# Designing a minibinder for a MarR regulator

Let's begin with a phenylalanine. It sits on a helix of our target, a MarR family transcriptional regulator from Rhodopseudomonas, and offers an aromatic ring to our 78-residue minibinder. Every structure here is modeled, so take each effect on binding as a prediction rather than a measurement.

The target: MRDNDRTMQTKSKAEARAPRGSTIDPDLARRFATTVASVTVFLDEIRQFRAKSLGISGPQFALLMAVMDLEQGDGVSIRHVAKAVHVDPSFITTQSKLLEKKGLVRRQVDSHDARVVKLSLSDKAYKQIAALATDERDLNSFIFEDISGEALEQLTSQLGDLQNRLEKATVKLASGL

The starting binder: SERERFYDFLREVFRRFLKNYFLEEDVDEIADGFVDAYRRRNGRYPDVDYDAILRGLAENRSEEYVRSYLRRYFGLEM

This is the structural model for those sequences.
């Protein structure tokens, strides 16, 4: 990576590729944050709409998707699900109990640690999610009409890198550094 | 009790301002869960003016604003 920071020696100012972080326009940073917030609003609305077709809430739909993505044979712990969706484990505990009542999630105490609850999707949940597949494909075709798969993958990767930096920034702010 | 006041506040917020985010039939259990999580984390219940907060939220705030408010001032991640 080429060097562009003012803390480097004098020669870095003219010879470096476009620098990172040292030249970001504050207005651009604000527009980025505002744009992401807006994108999140509409992604949440779409999720809530799809969740209604299953008779569940948007957060419950997100829980189902996280369990589907993370479970392996014997399920996935509440702790892992909570980390994946960035919520308190107690929220996952409450939502998983509600989803168990609806026949969509199975909750099983881990045989090796009674404090650990493993979550898995029921056959009913898998069937209902599968029934949404056609509508999901159609909606995605509309949403991503002007974005190639390669561009979307790269954008997703860059946002993932920023997510990691943002998490570190929140820790830095909480610590007063 | 302090617990009942906090529980009633959360139920009111969820029913009035997050009705597209939570199902009505789930509100009581969700509020119970958050009350218990708050107590475990903080060792006490909030000492705030719930009615003032409800009035502020009634000024046509989006559901995202309401969730952000609960996260920021009550530490409730949802």
């Amino acid at each position: 990576m080429r060097d562009n920071d003012r803390t480097m020696q004098t020669k870095s100012k003219a010879e470096a590729r476009a620098p990172r972080g040292s030249t970001i326009d504050p207005d651009l940073a604000r527009r980025f944050a505002t744009t992401v917030a807006s994108v999140t609003v509409f992604l949440d609305e779409i999720r809530q709409f799809r969740a209604k077709s299953l008779g569940i809430s948007g957060p419950q739909f997100a829980l189902l998707m996280a369990v589907m993505d993370l479970e392996q044979g014997d399920g996935v712990s509440i702790r892992h699900v909570a980390k994946a969706v960035h919520v308190d484990p107690s929220f996952i505990t409450t939502q998983s109990k509600l989803l168990e009542k609806k026949g969509l999630v199975r909750r099983q105490v881990d045989s090796h640690d009674a404090r650990v609850v493993k979550l898995s999707l029921s056959d009913k949940a898998y069937k209902q999610i599968a029934a949404l597949a056609t509508d999901e494909r159609d909606l995605n075709s509309f949403i991503f009409e002007d974005i190639s798969g390669e561009a979307l993958e790269q954008l997703t990767s860059q946002l993932g890198d920023l997510q990691n930096r943002l998490e570190k920034a929140t820790v830095k702010l909480a610590s007063g550094l | 009790s302090e617990r009942e006041r906090f529980y009633d506040f959360l139920r009111e917020v969820f029913r009035r301002f997050l009705k597209n985010y939570f199902l009505e039939e789930d509100v009581d259990e969700i509020a119970d869960g958050f009350v218990d999580a708050y107590r475990r984390r903080n060792g006490r219940y909030p000492d705030v003016d719930y009615d003032a907060i409800l009035r502020g939220l009634a000024e046509n705030r989006s559901e995202e604003y309401v969730r952000s408010y609960l996260r920021r001032y009550f530490g409730l991640e949802m």

That phenylalanine is target F91, and binder F22, F34 and M78 rest against it. We compare each mutant with the current lead, the best design so far.

## The edges of the site

We start with Y21R and R67N, after which the modeled interface is plausibly less stable. In a binder loop, arginine still lies against target P59, as tyrosine does. On helix 4, neutral N67 loses the salt bridge to target D44. Either substitution could be responsible.

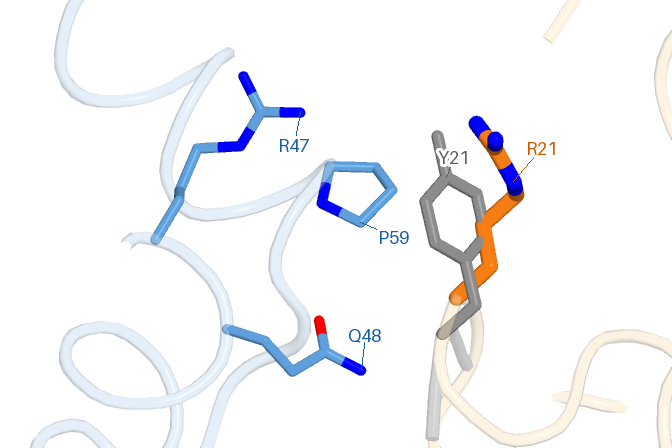
Y21R near target R47, Q48 and P59, with the old side chain gray, the new one orange and target residues blue. Throughout, dashed lines are the polar contacts of just the one model drawn; a bond that most other predictions lack is treated as absent in the text.

Next come D26T and E77Q, and the computed verdict is strongly detrimental. In the current lead, D26 on helix 2 hydrogen-bonds to target Q60 and touches L98, while E77, in the tail, meets target V87 and D88. The mutant cannot be placed reliably, so we have no new contacts to read.

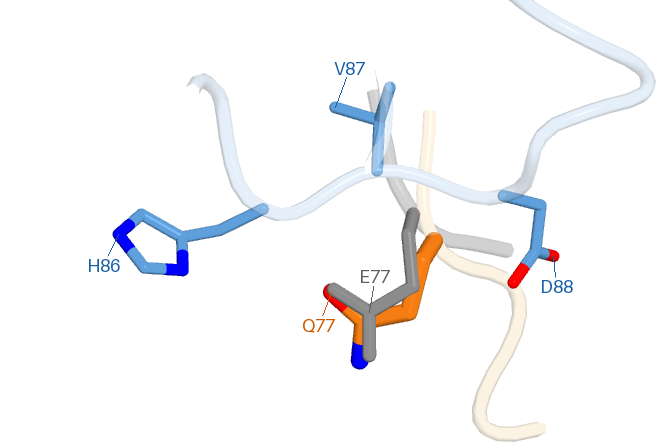
E77Q beside target H86, V87 and D88.

Bearing G56Q and E77Q, the binder is predicted to bind more strongly, and both substitutions carry forward. Binder position 56, on helix 3, has no lasting contact either way. Q77 hydrogen-bonds to the backbone of target H86 and uses its own backbone to bond with target D88, although binder R41 loses its salt bridge to D88. Removing a negative charge beside that aspartate may let the tail settle. This also makes D26T the likelier cause of the previous loss.

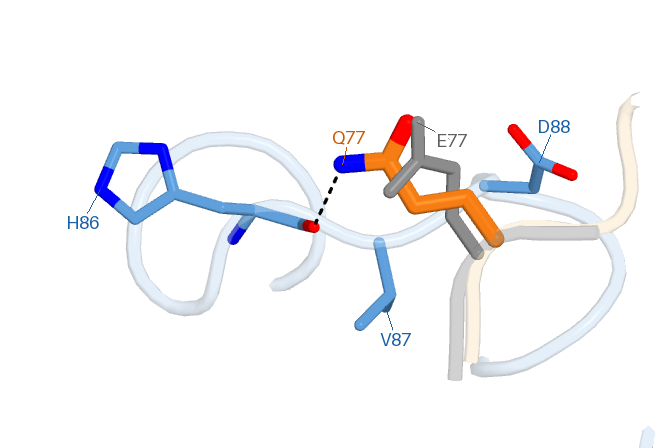
E77Q with target H86, V87 and D88.

## Helix 2 and the loop before it

After D26E and E29D, the modeled interface is about as stable as before, so the current lead stays. Binder position 26 keeps its hydrogen bond to target Q60 and a salt bridge to K102. Position 29 keeps its bridge to target K101, and both still touch L98. With charge preserved, these changes in length seem tolerable.

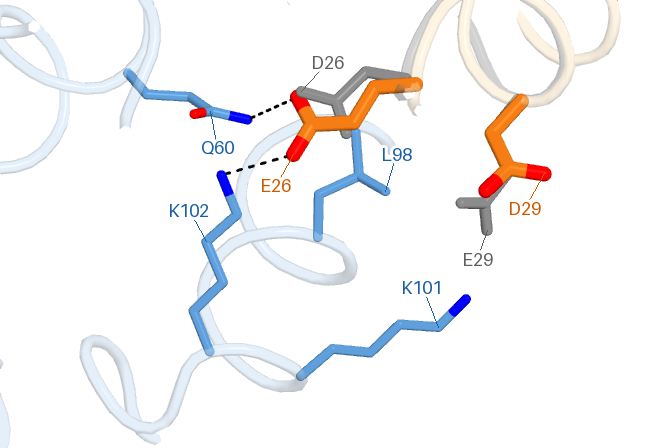
D26E and E29D among target Q60, L98, K101 and K102.

For L23I with R67M, the predicted verdict is strongly detrimental. Isoleucine in the binder loop still contacts target I56 and S57, but methionine gives up the bridge to target D44. Elsewhere, binder Q77 loses a backbone hydrogen bond to target D88 as binder R41 regains its bridge. We cannot separate the altered branching from the lost charge.

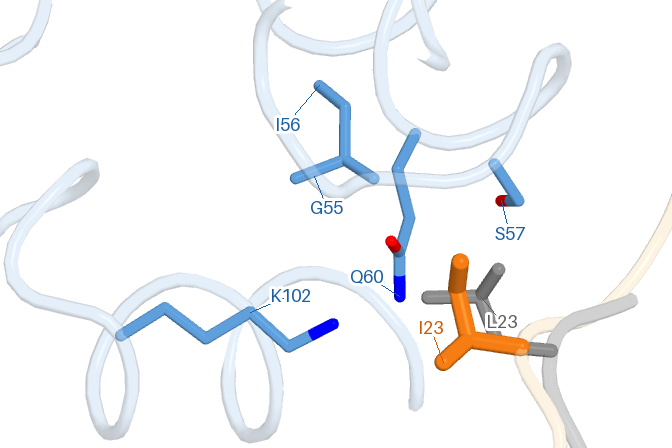
L23I near target G55, I56, S57, Q60 and K102.

Bearing A37D and V66A, the binder is expected to bind with much the same strength, and we keep neither. On helix 2, A37 only grazes target S90. Aspartate hydrogen-bonds to that serine but brings a negative charge near target D88, so the effects may offset. Position 66, on helix 4, makes no lasting contact with either side chain.

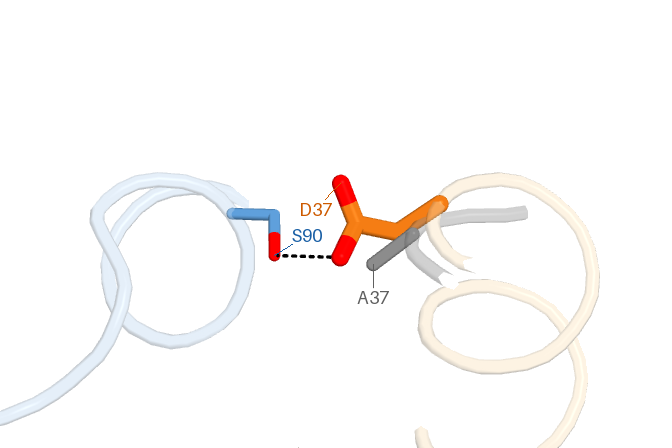
A37D beside target S90.

## Around target F91

After M78W alone, the modeled interface is much less stable. Tryptophan at the binder's end still meets target F91, but its neighbor Q77 loses a backbone hydrogen bond to target D88. Perhaps flexible methionine fits where a large, rigid ring disturbs the tail.

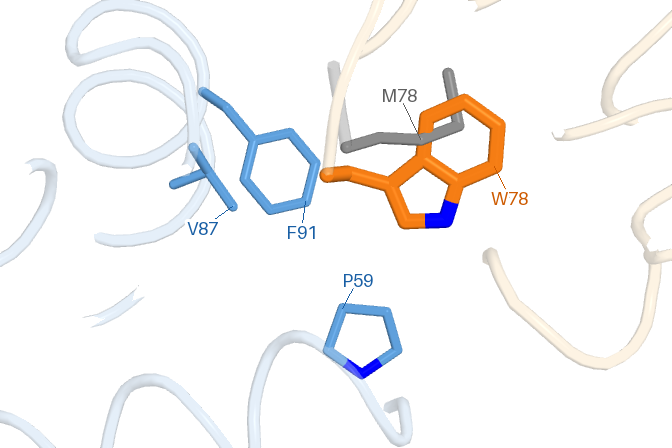
M78W near target P59, V87 and F91.

Now take A37D by itself: the computed verdict is inconsequential, and alanine stays. Aspartate makes fuller contact with target S90, this time without the hydrogen bond, and that touch apparently adds little.

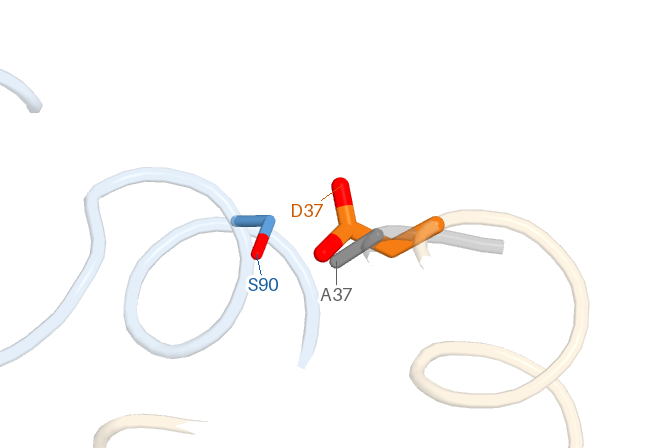
A37D and target S90.

Bearing Q77P and M78F, the binder is predicted to bind far less strongly. The current lead's tail bonds to target H86 and D88 and rests on F91, whereas the mutant has no dependable bound arrangement. Proline lacks a backbone NH and phenylalanine is stiffer than methionine, so either could upset that fit.

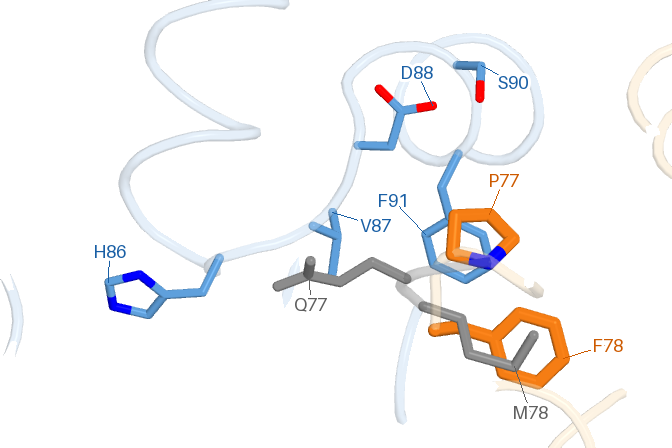
Q77P and M78F with target H86, V87, D88, S90 and F91.

With E64N and Q77P, the predicted interface is much less stable. Replacing E64 on helix 4 removes a negative charge near target D44, which might be expected to help, but the binder's placement is too uncertain to check. Suspicion falls on the proline shared with the previous mutant, though we have not isolated it.

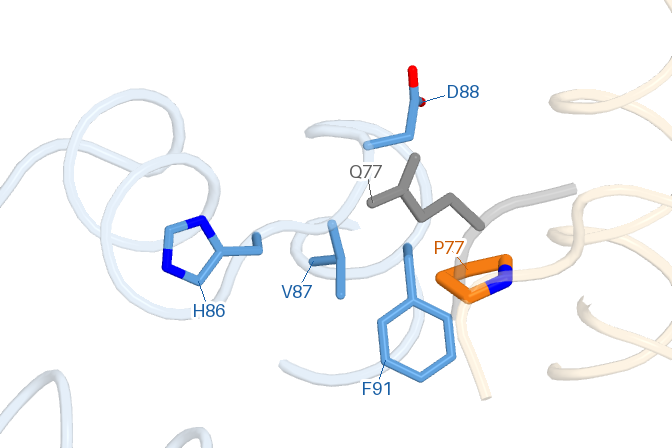
Q77P near target H86, V87, D88 and F91.

## The loop facing target I56 and P59

For Y21Q, the computed verdict is detrimental. The binder's tyrosine lies against target P59, while glutamine only brushes target Q48, S57 and P59. Aromatic rings often stack well on proline, and a flexible amide probably cannot supply that surface.

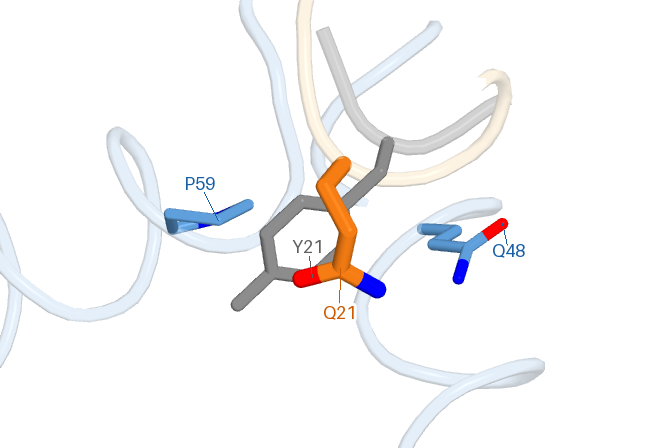
Y21Q beside target Q48 and P59.

Bearing N20Q and L23E, the binder is expected to hold on far more weakly. Binder N20 has a backbone hydrogen bond to target Q48, which Q20 scarcely reaches. E23 still contacts target I56 and S57, but it puts a charge against a hydrophobic side chain. Both substitutions could contribute.

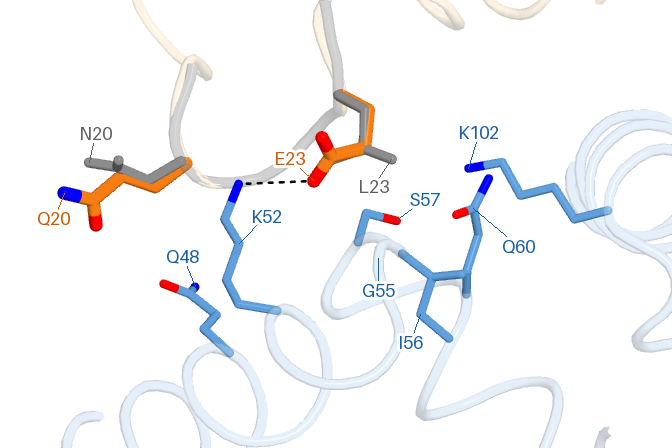
L23E and N20Q near target Q48, K52, I56 and S57.

After L23Y alone, the modeled interface is plausibly less stable. Tyrosine retains leucine's contacts with target I56 and S57, reaches G55 and hydrogen-bonds to the I56 backbone. Binder Q77 even adds packing against target D88. These contacts don't explain the loss, though leucine's shape may simply fit better.

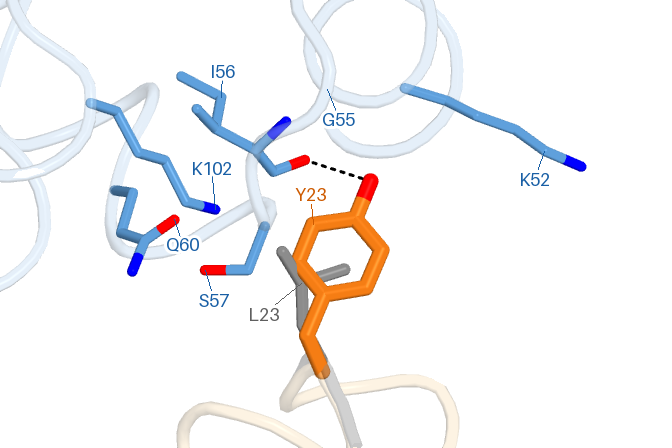
L23Y near target G55, I56 and S57.

## Helix 2 along target S90 to L98

For I30W with Q77F, the predicted verdict is strongly detrimental. In the current lead, I30 rests on target L98 and Q77 bonds to the target's H86 and D88. The mutant gives no trustworthy placement. Tryptophan might crowd the facing helices, and phenylalanine has no side-chain amide for hydrogen bonding.

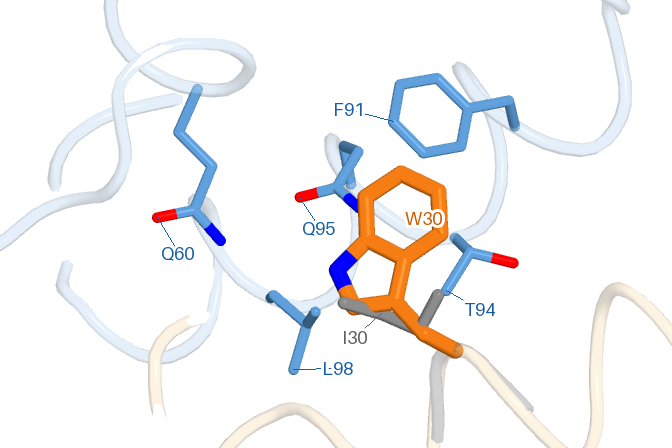
I30W, laid onto the earlier design's pose, among target Q60, F91, T94, Q95 and L98.

Bearing I30T and L76F, the binder is predicted to bind more strongly, and this becomes the current lead. Binder position 30 trades contact with target L98 for a hydrogen bond to target Q95. In the tail, position 76 only skims target D88 before and after. Threonine's hydroxyl is an appealing explanation, but the gain belongs to the pair.

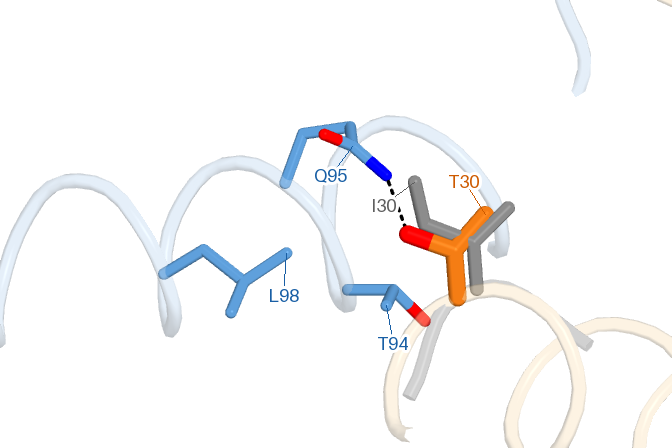
I30T beside target T94, Q95 and L98.

With A37D on this background, the modeled interface is plausibly more stable, and we keep it. Alanine's glancing touch on target S90 becomes packing and a hydrogen bond, despite the like charge of target D88 nearby. We see those same contacts in the A37D and V66A mutant without any gain, so they don't explain the difference. The benefit appears to depend on I30T, L76F or both.

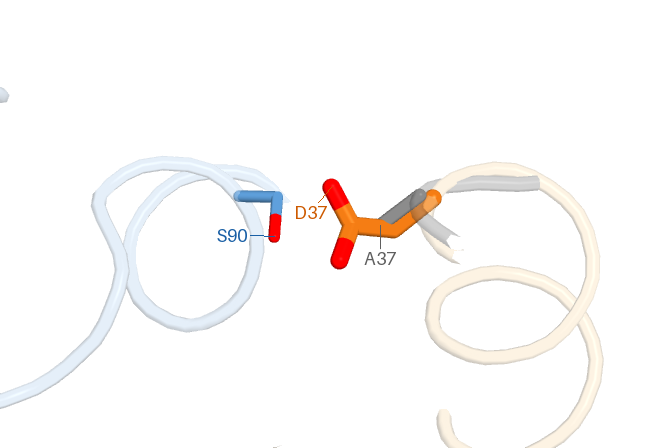
A37D next to target S90.

## The whole interface

Our best design carries I30T, A37D, G56Q, L76F and E77Q. It is predicted to bind far better than the start, and its interface is modeled with confidence.

Its sequence: SERERFYDFLREVFRRFLKNYFLEEDVDETADGFVDDYRRRNGRYPDVDYDAILRQLAENRSEEYVRSYLRRYFGFQM

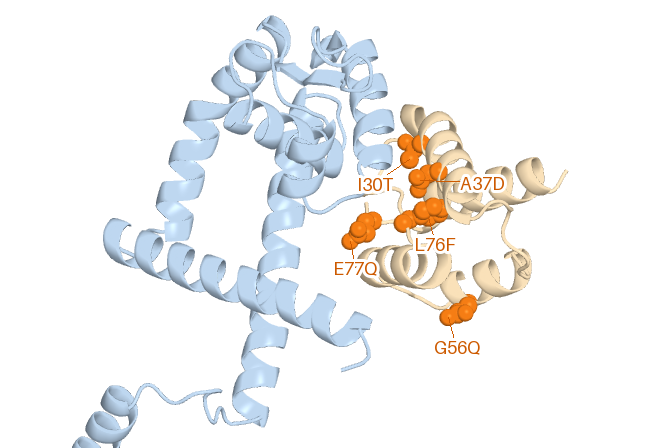
The final complex, with the target pale blue, the binder pale orange and side chains that differ from the start as orange spheres.

So what does this target want? The predictions favor a hydrophobic center, with binder F22, F34 and a flexible M78 around target F91, although the two binder phenylalanines go untested. In the loop, they favor aromatic Y21 on target P59 and leucine at 23 against target I56 and S57.

Around that center, they favor polar partners. Acidic side chains at binder positions 25, 26 and 29 meet target K101 and K102, with D26 also bonding to target Q60. A small hydroxyl side chain at 30 reaches target Q95, and in this setting aspartate at 37 suits target S90. Neutral Q77 accompanies backbone bonds from the tail to target D88.

The predictions argue against tryptophan at binder position 78, tyrosine at 23 and glutamine at 21. On evidence from pairs only, they also discourage proline at 77, threonine at 26, isoleucine or glutamate at 23, and large aromatics at 30 and 77. Replacing binder R67 deserves caution too, since both mutants that lose it fare worse, although its salt bridge to target D44 is not among the final modeled contacts.